# Interface changes in a nanobody against a response regulator

The target is a response regulator from Mailhella; the sequence shown may be one domain of it.

Target sequence: MEALVITPRPDFWDALRPAFAAHEASLRCVPTLEEGYALLRTSRFDLALLDLDVDTDALRKAAIGVLSINAMVNMASVCGMGEEKFHSAMEGLGLIMDLPRTPDEADIGRLLEALRVIMG

Starting nanobody, numbered sequentially along the chain: QVQLQESGGGLEQAGDSLRLSCAASGLTTRDSADGWFRQAPGKEREFVAYILVSNGRTYYTNSVKGRFTISRDNAKNTVYLQMNSLKPEDTAVYYCARMVPRESDDGYRVEEYWGQGTQVTVSS

A model of the two together, with the target as the first chain:
């Protein structure tokens, strides 16, 4: 299982590599949407993590950009917007979860277990 | 080679319903996705809906959720977009699309196939 992480803070995600590895997952970090989109065109990912410091409209646009390249990639956001706001803002785009702004090992575990259930 | 042909577009009044069809020729893989995009004059083409072939999961842009339904008839290799409660802002050319992942000696890529588009116009 491989995750693409689009993030301005790769060191934060590097610290979480053991949590991903505990669930037999690896990650690649890229700093921009453009680089993320380029990788999505040429490499297989099971998950795209959108760790973007943007408003909900820009986050929706980013998610639509992922779907426009590969509708089969699962997505999650890292905004900490809460269940009600997440459903209102991101409903219909197939995002599986919104993580807290500073996710921990338990958050990663819940995400990757949910992803495995979806992938079957 | 995949070829896509949309049909069912037309002129409707606000509140009306319309069903678009997309007939596809060529093999459908388990890992492909079928969808609809739309482009209004002067705007970028935008995502409307997708359906995954493998498990039937659907995705919708927020402005159409609850009003539009994507579905697929596997026997006919046809994708539908049922559009209810039409609004003037739904006016656009609607494009059918299929995404097919491929792995070859050159590596992994997703191939995109597009129809020619069908016009939907909704008057107030």
């Amino acid at each position: 299982m491989e995750a693409l992480v689009i993030t301005p803070r790769p060191d934060f995600w590097d610290a979480l590599r053991p949590a991903f590895a505990a669930h037999e997952a690896s990650l690649r970090c890229v700093p921009t949407l453009e680089e993320g989109y380029a990788l999505l065109r040429t490499s297989r990912f099971d998950l795209a993590l959108l760790d973007l410091d943007v408003d909900t409209d820009a986050l929706r646009k980013a998610a639509i950009g992922v779907l426009s390249i590969n509708a089969m990639v699962n997505m999650a956001s890292v905004c900490g917007m809460g269940e009600e706001k997440f459903h209102s803002a991101m409903e219909g785009l197939g995002l599986i979860m919104d993580l807290p702004r500073t996710p921990d090992e338990a958050d990663i575990g819940r995400l990757l277990e949910a992803l495995r259930v979806i992938m079957g | 080679q995949v070829q896509l042909q949309e049909s069912g577009g037309g002129l409707e009044q606000a509140g009306d319903s319309l069903r678009l069809s997309c007939a596809a020729s060529g093999l459908t893989t388990r890992d492909s996705a079928d969808g609809w995009f739309r482009q209004a004059p002067g705007k970028e083409r935008e995502f409307v809906a997708y359906i995954l072939v493998s498990n039937g999961r659907t995705y919708y842009t927020n402005s159409v959720k609850g009003r539009f339904t994507i579905s697929r008839d596997n026997a006919k290799n046809t994708v539908y977009l049922q559009m209810n409660s039409l609004k003037p802002e739904d006016t656009a050319v609607y494009y059918c699309a299929r995404m097919v992942p491929r792995e070859s000696d050159d590596g992994y890529r997703v191939e995109e196939y597009w129809g020619q588009g069908t016009q939907v116009t909704v008057s107030s």

Every structure and every statement about binding below came from computation, and none was measured.

## CDR2 and CDR3 from L67 to N70

The first design carried Y59→F in CDR2 of the binder. This change was predicted to render the binder more potent against the target than the starting nanobody, by a plain margin, and F59 was carried forward into the new reference. Y59 had rested against the target's L67, at the end of a helix, and against L93 and G94 in a loop. F59 kept all three contacts. The tyrosine hydroxyl had made no listed hydrogen bond, so the gain may reflect the loss of a polar group that had no partner in a largely apolar contact.

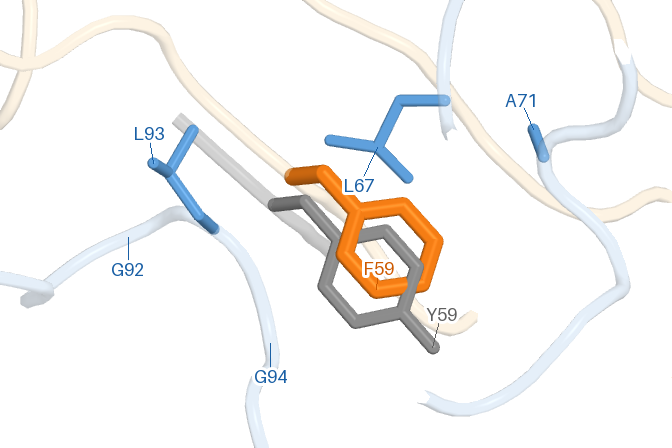
Close-up of Y59→F, with the old side chain in gray, the new one in orange and target residues L67, A71, G92, L93 and G94 in blue. Each close-up shows one of several predicted models, with close polar atoms joined by dashes; the description keeps to bonds found in a majority of the models.

The next design changed V110→N in CDR3. This likely disfavored complex formation, and the predicted loss was large, so V110 stayed in the reference. V110 had lain against the target's loop residue N70. With N110 the model did not settle on a binding arrangement it could trust, which leaves no dependable contacts to compare. One plausible reason is that a polar side chain replaced an apolar one of similar size, giving up hydrophobic packing.

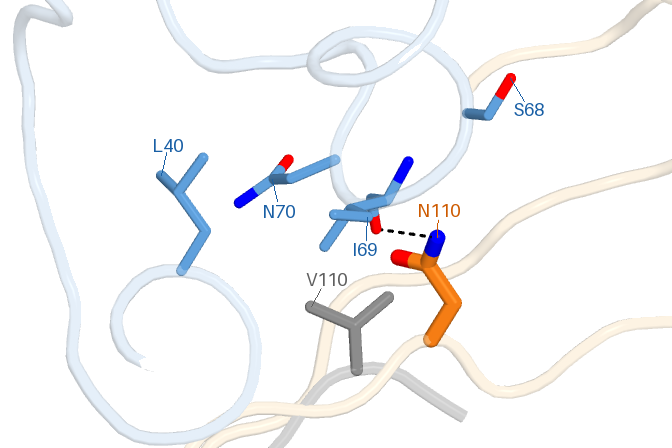
Close-up of V110→N, with target residues L40, S68, I69 and N70.

## CDR1, CDR2 and CDR3 over S68 to M72

The binder was then changed by A33→Y/P101→Q, one residue in CDR1 and one in CDR3. What followed for predicted binding was a plain impairment, and neither change was kept. A33 had made only marginal contact with the target's A71 and M72. Y33 touched N70, A71 and M72 and hydrogen-bonded to the backbone of A71. Q101 still lay against M72, as P101 had, and added a hydrogen bond to N70. The binder's Y50 also gained packing and a backbone-directed hydrogen bond at L67. Against these gains, F37 lost its contact with S68, and M99 lost S68 and I69. The bulk of Y33 may have disturbed its neighbours, but the two changes were not tested apart.

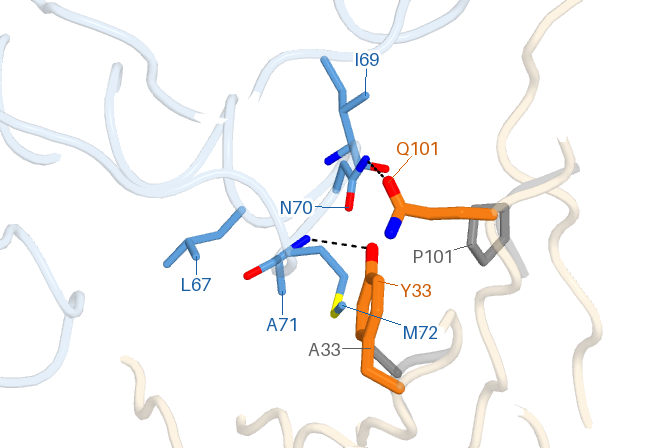
Close-up of A33→Y/P101→Q, with target residues L67, I69, N70, A71 and M72.

In CDR2, the next design replaced L52→M. Our model estimated that this strongly diminished binding, and L52 was retained. In the reference, L52 sat against both A71 and M72 of the target loop; M52 kept only M72. Two framework contacts also disappeared, F37 with S68 and F47 with I64. Methionine is as apolar as leucine but longer and more flexible, so shape rather than polarity was probably at issue.

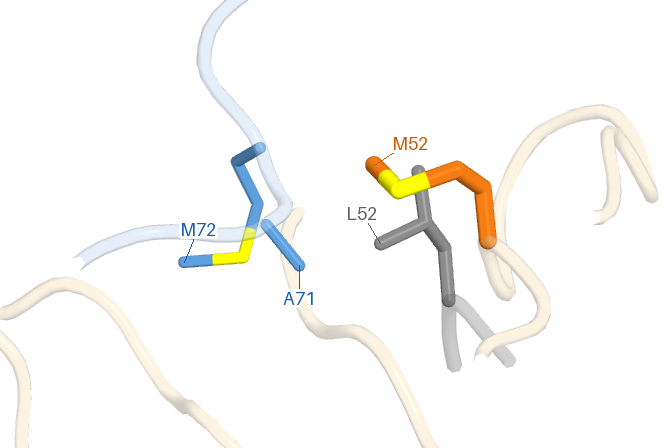
Close-up of L52→M, with target residues A71 and M72.

The next change was M99→Q in CDR3. For binding to the target it was predicted to be highly beneficial, and Q99 joined F59 in the reference. M99 had offered only apolar packing, against S68, I69, N70 and A71. The side chain of Q99 instead formed hydrogen bonds to the backbone of L67, S68 and A71 while still touching N70. This stretch runs from the end of a helix into a loop, and a polar side chain able to pair with exposed backbone groups probably suited it better than a purely apolar one.

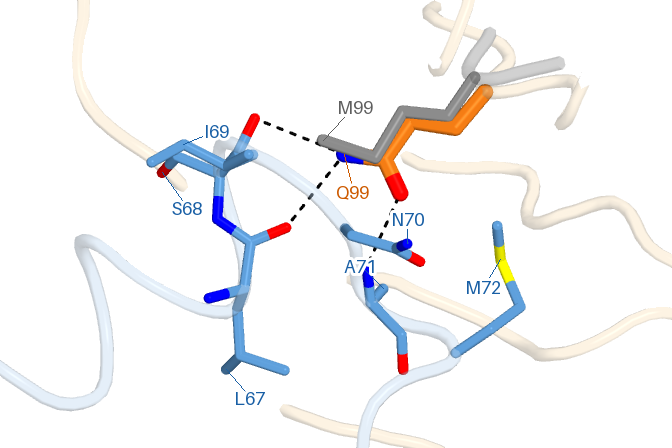
Close-up of M99→Q, with target residues L67, S68, I69, N70, A71 and M72.

Two changes came together in the following design, Y50→W in CDR2 and P101→A in CDR3. The pair probably improved binding, by a plain predicted margin, and both entered the reference. Y50 had touched only A71. W50 reached L67 as well, lying against it and hydrogen-bonding to its backbone. A101 made only slight contact with M72, where P101 had packed more fully. Elsewhere, Y108 gained R41, while Q99 gave up its hydrogen bond at L67 and its contact with N70. The larger aromatic surface of tryptophan may account for the gain, but the separate effect of P101→A is unknown.

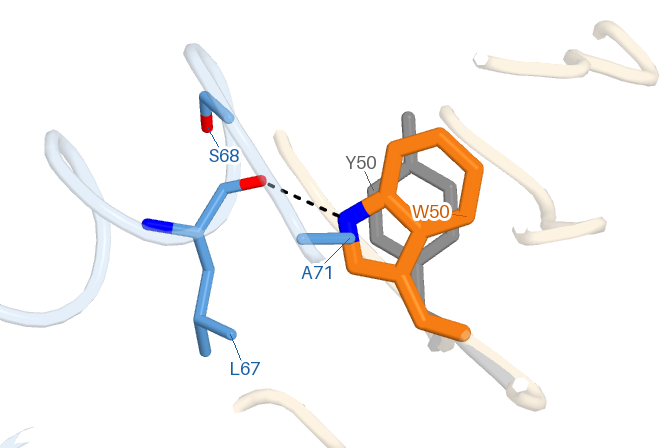
Close-up of Y50→W, with target residues L67, S68 and A71.

## CDR3 along R41 to R44

R109→G was the next change, again in CDR3. It was predicted to leave the binder about as potent as the reference, so R109 was kept. R109 had made only marginal contact with the target's R41, and G109 did the same. The salt bridge between the binder's K65 and the target's E91 was missing from this model, yet the ranking hardly moved. A side chain with so little contact probably had little to lose, particularly beside a target residue of the same positive charge.

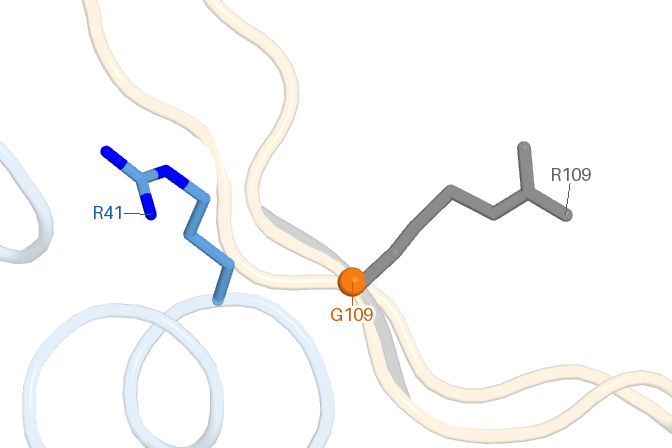
Close-up of R109→G, with target residue R41.

At the same position, R109→N likely left complex formation unaffected as well, and the reference again stood. N109 also stayed at the margin of R41, and no other contact changed. An arginine, a glycine and an asparagine were therefore predicted to perform about equally here. Neither the positive charge nor the length of the original side chain appeared to matter.

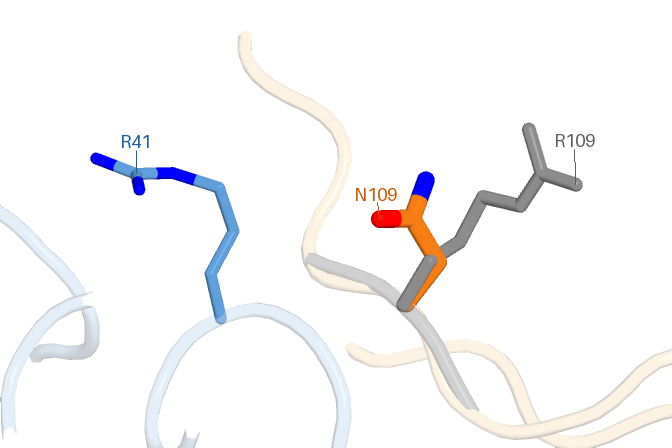
Close-up of R109→N, with target residue R41.

The binder was next changed by L52→F/Y108→L, spanning CDR2 and CDR3. What followed was a large predicted impairment, and neither change was adopted. F52 kept L52's contacts with A71 and M72. Y108 had lain along R41, T42, S43 and R44 and hydrogen-bonded to N70; the side chain of L108 touched only R44, although its backbone paired with the backbone of that residue. F47 also lost I64, Q99 lost its hydrogen bond at S68, and V110 lost N70. Leucine has neither an aromatic ring nor a hydroxyl, which could explain the poorer contact at position 108, but this design alone cannot divide the penalty between the two changes.

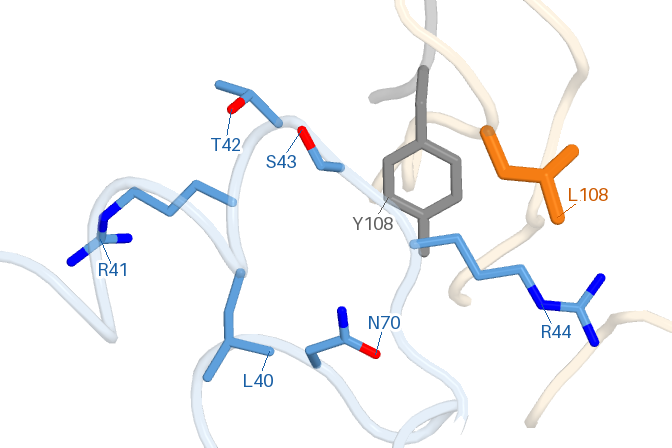
Close-up of Y108→L, with target residues L40, R41, T42, S43, R44 and N70.

## CDR2 at A71 and M72, and CDR1 at R44

L52→F was then made alone. Our model estimated that it greatly diminished binding by itself, so L52 remained. This change was thus sufficient for a large loss, though any added cost of Y108→L remained unresolved. The contacts do not explain the result: F52 still rested against A71 and M72, and V110 even gained M72. The greater bulk of phenylalanine may have fitted poorly in ways that a contact list does not capture.

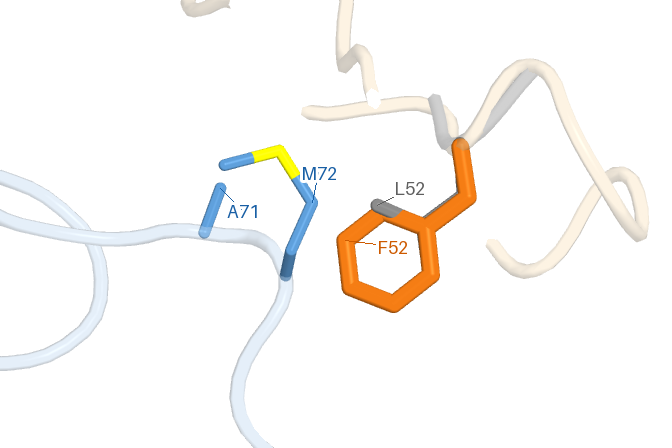
Close-up of L52→F, with target residues A71 and M72.

In CDR1, the next design carried D31→E. For binding to the target this was predicted to be inconsequential, and D31 was left in place. In the reference, D31 formed a salt bridge with the target's loop residue R44, and E31 formed the same one. Both side chains are negatively charged and differ only in length, so keeping the charge was probably enough.

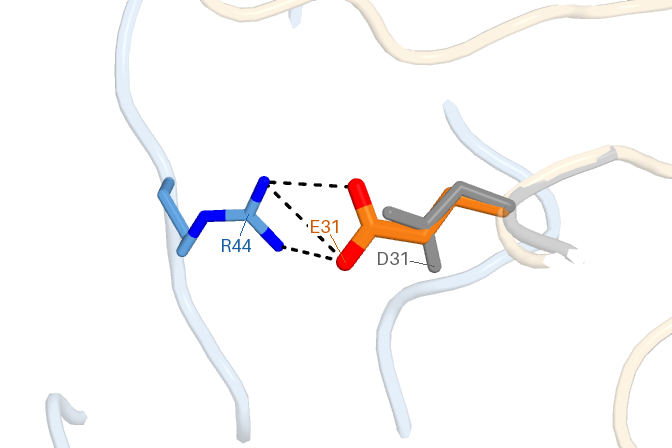
Close-up of D31→E, with target residue R44.

## CDR2 and CDR3 between L67 and G94

Position 59 was revisited with F59→W. The change probably impaired binding, with a large predicted loss, and F59 stayed. F59 had touched L67 and G94; W59 held both and added A71. Q99 and V110 also gained contacts, at L67 and N70 and at R41 respectively. However, F37 lost S68, F47 lost I64, and W50 lost its hydrogen bond to the backbone of L67. Tryptophan is larger than phenylalanine, and its extra bulk may have pushed these neighbours out of place.

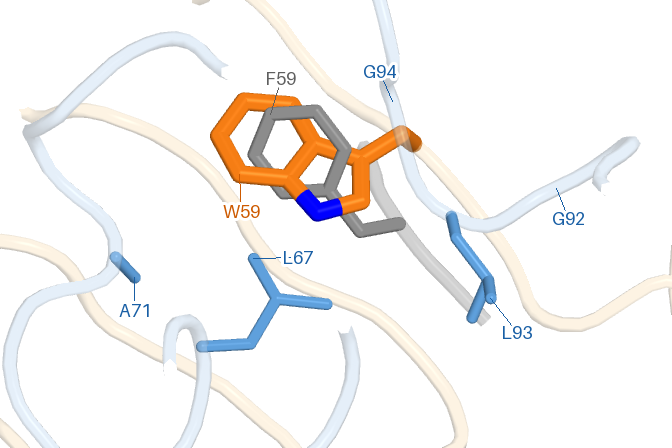
Close-up of F59→W, with target residues L67, A71, G92, L93 and G94.

The next design combined F59→Y, which restored the original residue, with Q99→R in CDR3. It was predicted to be plainly less potent than the reference, and neither change was kept. Y59 touched L67, L93 and G94, slightly more than F59 had. Q99 had hydrogen-bonded to the backbone of S68, I69 and A71, whereas R99 kept only the bond at S68. V110 gained R41. The longer, charged arginine may have matched this backbone less well, but the tyrosine could have contributed to the loss too.

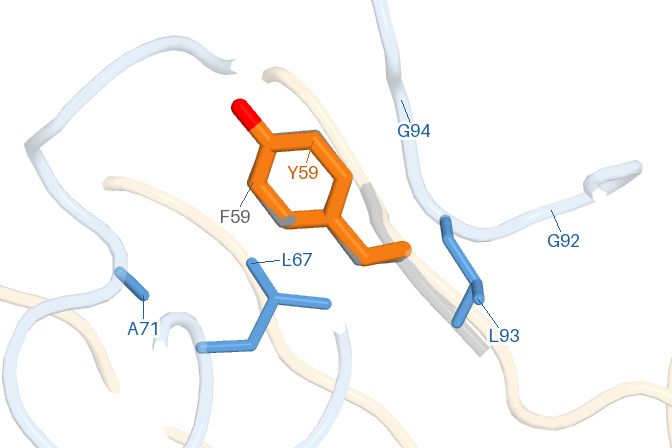
Close-up of F59→Y, with target residues L67, A71, G92, L93 and G94.

## CDR2 from A71 to I118

L52→V was the next change. It likely disfavored complex formation, by a plain predicted margin, and L52 was retained. V52 still touched M72 but no longer reached A71, and F37 lost S68. Q99 gained a hydrogen bond to the backbone of L67 and contact with N70, without an overall benefit. Valine is shorter than leucine, which may explain the lost reach.

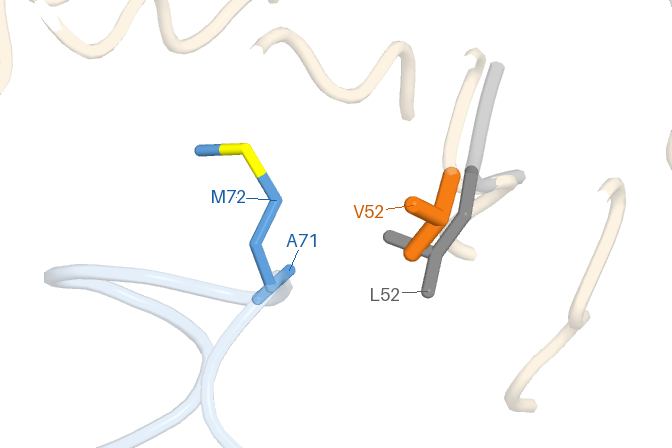
Close-up of L52→V, with target residues A71 and M72.

Farther along CDR2, the binder was changed by N55→Y. What followed for predicted binding was a plain impairment, and N55 was kept. N55 had made only marginal contact with I118, in a helix of the target, and Y55 made no lasting contact at all. The K65–E91 salt bridge was also absent, but it had been absent with R109→G too, where the ranking barely changed. The contacts therefore give no clear reason for the loss.

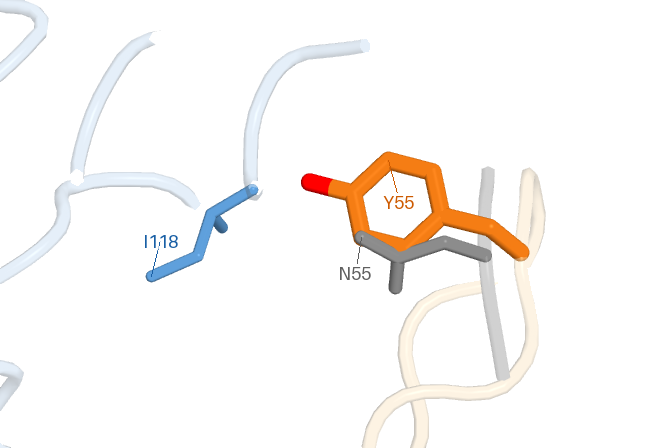
Close-up of N55→Y, with target residue I118.

## CDR1 and CDR3 around R44

The next design paired S32→D in CDR1 with Y108→N in CDR3. Our model estimated that together they strongly diminished binding, and the reference was unchanged. D32, like S32, made only slight contact with M72. N108 kept R44 but lost R41, T42, S43 and the hydrogen bond to N70. Q99 also lost its bond at S68, and V110 lost N70, while F47 gained S68 and A101 gained M72. Asparagine is smaller than tyrosine and not aromatic, which fits the lost contacts, although the added charge at position 32 may have contributed.

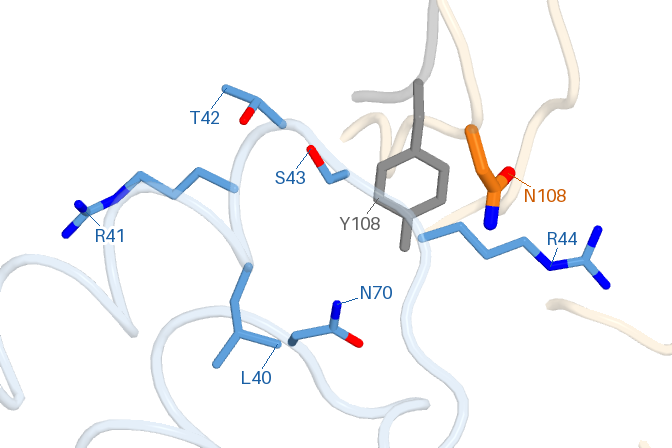
Close-up of Y108→N, with target residues L40, R41, T42, S43, R44 and N70.

Finally, D31→V was made in CDR1. For binding to the target it was predicted to be plainly harmful, and D31 remained. V31 had no lasting contact with the target, so the salt bridge with R44 was gone. F37 also lost S68, R57 lost its packing against I118, and Y108 lost R41, while S32 gained M72 and Q99 gained L67 and N70. An uncharged side chain cannot pair with arginine's positive charge, which probably explains at least part of the loss.

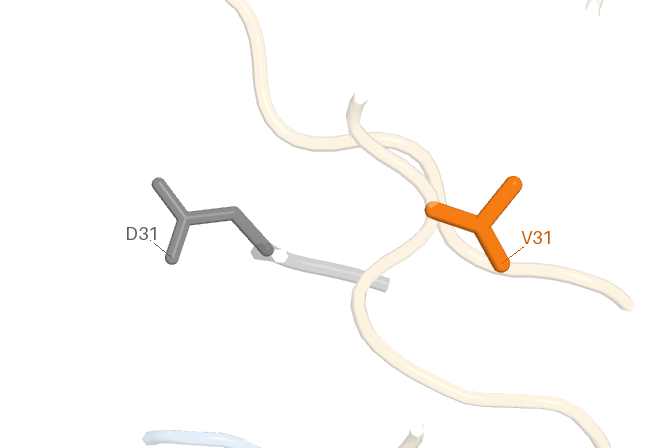
Close-up of D31→V, with the old binder laid onto the new pose and no target residue close enough to be drawn.

The best design overall was the reference carrying Y59→F, M99→Q, Y50→W and P101→A, predicted to bind far better than the starting nanobody.

Final sequence: QVQLQESGGGLEQAGDSLRLSCAASGLTTRDSADGWFRQAPGKEREFVAWILVSNGRTFYTNSVKGRFTISRDNAKNTVYLQMNSLKPEDTAVYYCARQVARESDDGYRVEEYWGQGTQVTVSS

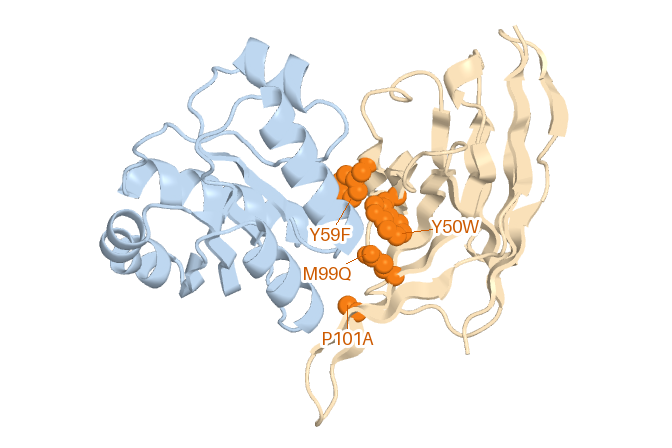
The whole final complex, with the target in pale blue, the binder in pale orange and the side chains that differ from the start as orange spheres.

## What this target wants from a binder

The predictions favor a binder that covers the stretch from L67 to M72 with both apolar and hydrogen-bonding side chains. Position 99 calls for a neutral polar side chain that can bond to the target's backbone: glutamine was strongly preferred to methionine, and arginine, tested only alongside F59→Y, came out worse. Position 52 favors leucine itself, since methionine, phenylalanine and valine were all predicted to weaken binding. Position 59 favors phenylalanine. Tryptophan appeared too large, and tyrosine was weaker in the first comparison. Tryptophan at position 50 is promising, but its benefit was never separated from that of P101→A.

Toward R41 to R44, the predictions favor a negative charge at position 31, where aspartate and glutamate served equally well and valine did not. Tyrosine at position 108 looks worth keeping for its broad contact, although both replacements were tested only in pairs. Valine at position 110 is best left alone, given the large loss predicted with asparagine.

Side chains at the margin deserve separate judgment: position 109 tolerated glycine and asparagine, whereas tyrosine at position 55 was unfavorable for no evident reason. The framework contacts of F37 and F47 are also worth protecting. F37 lost S68 in several of the weaker designs, though not in all of them. More contacts did not reliably mean a better prediction, so a new side chain should be judged by what it displaces as well as by what it touches.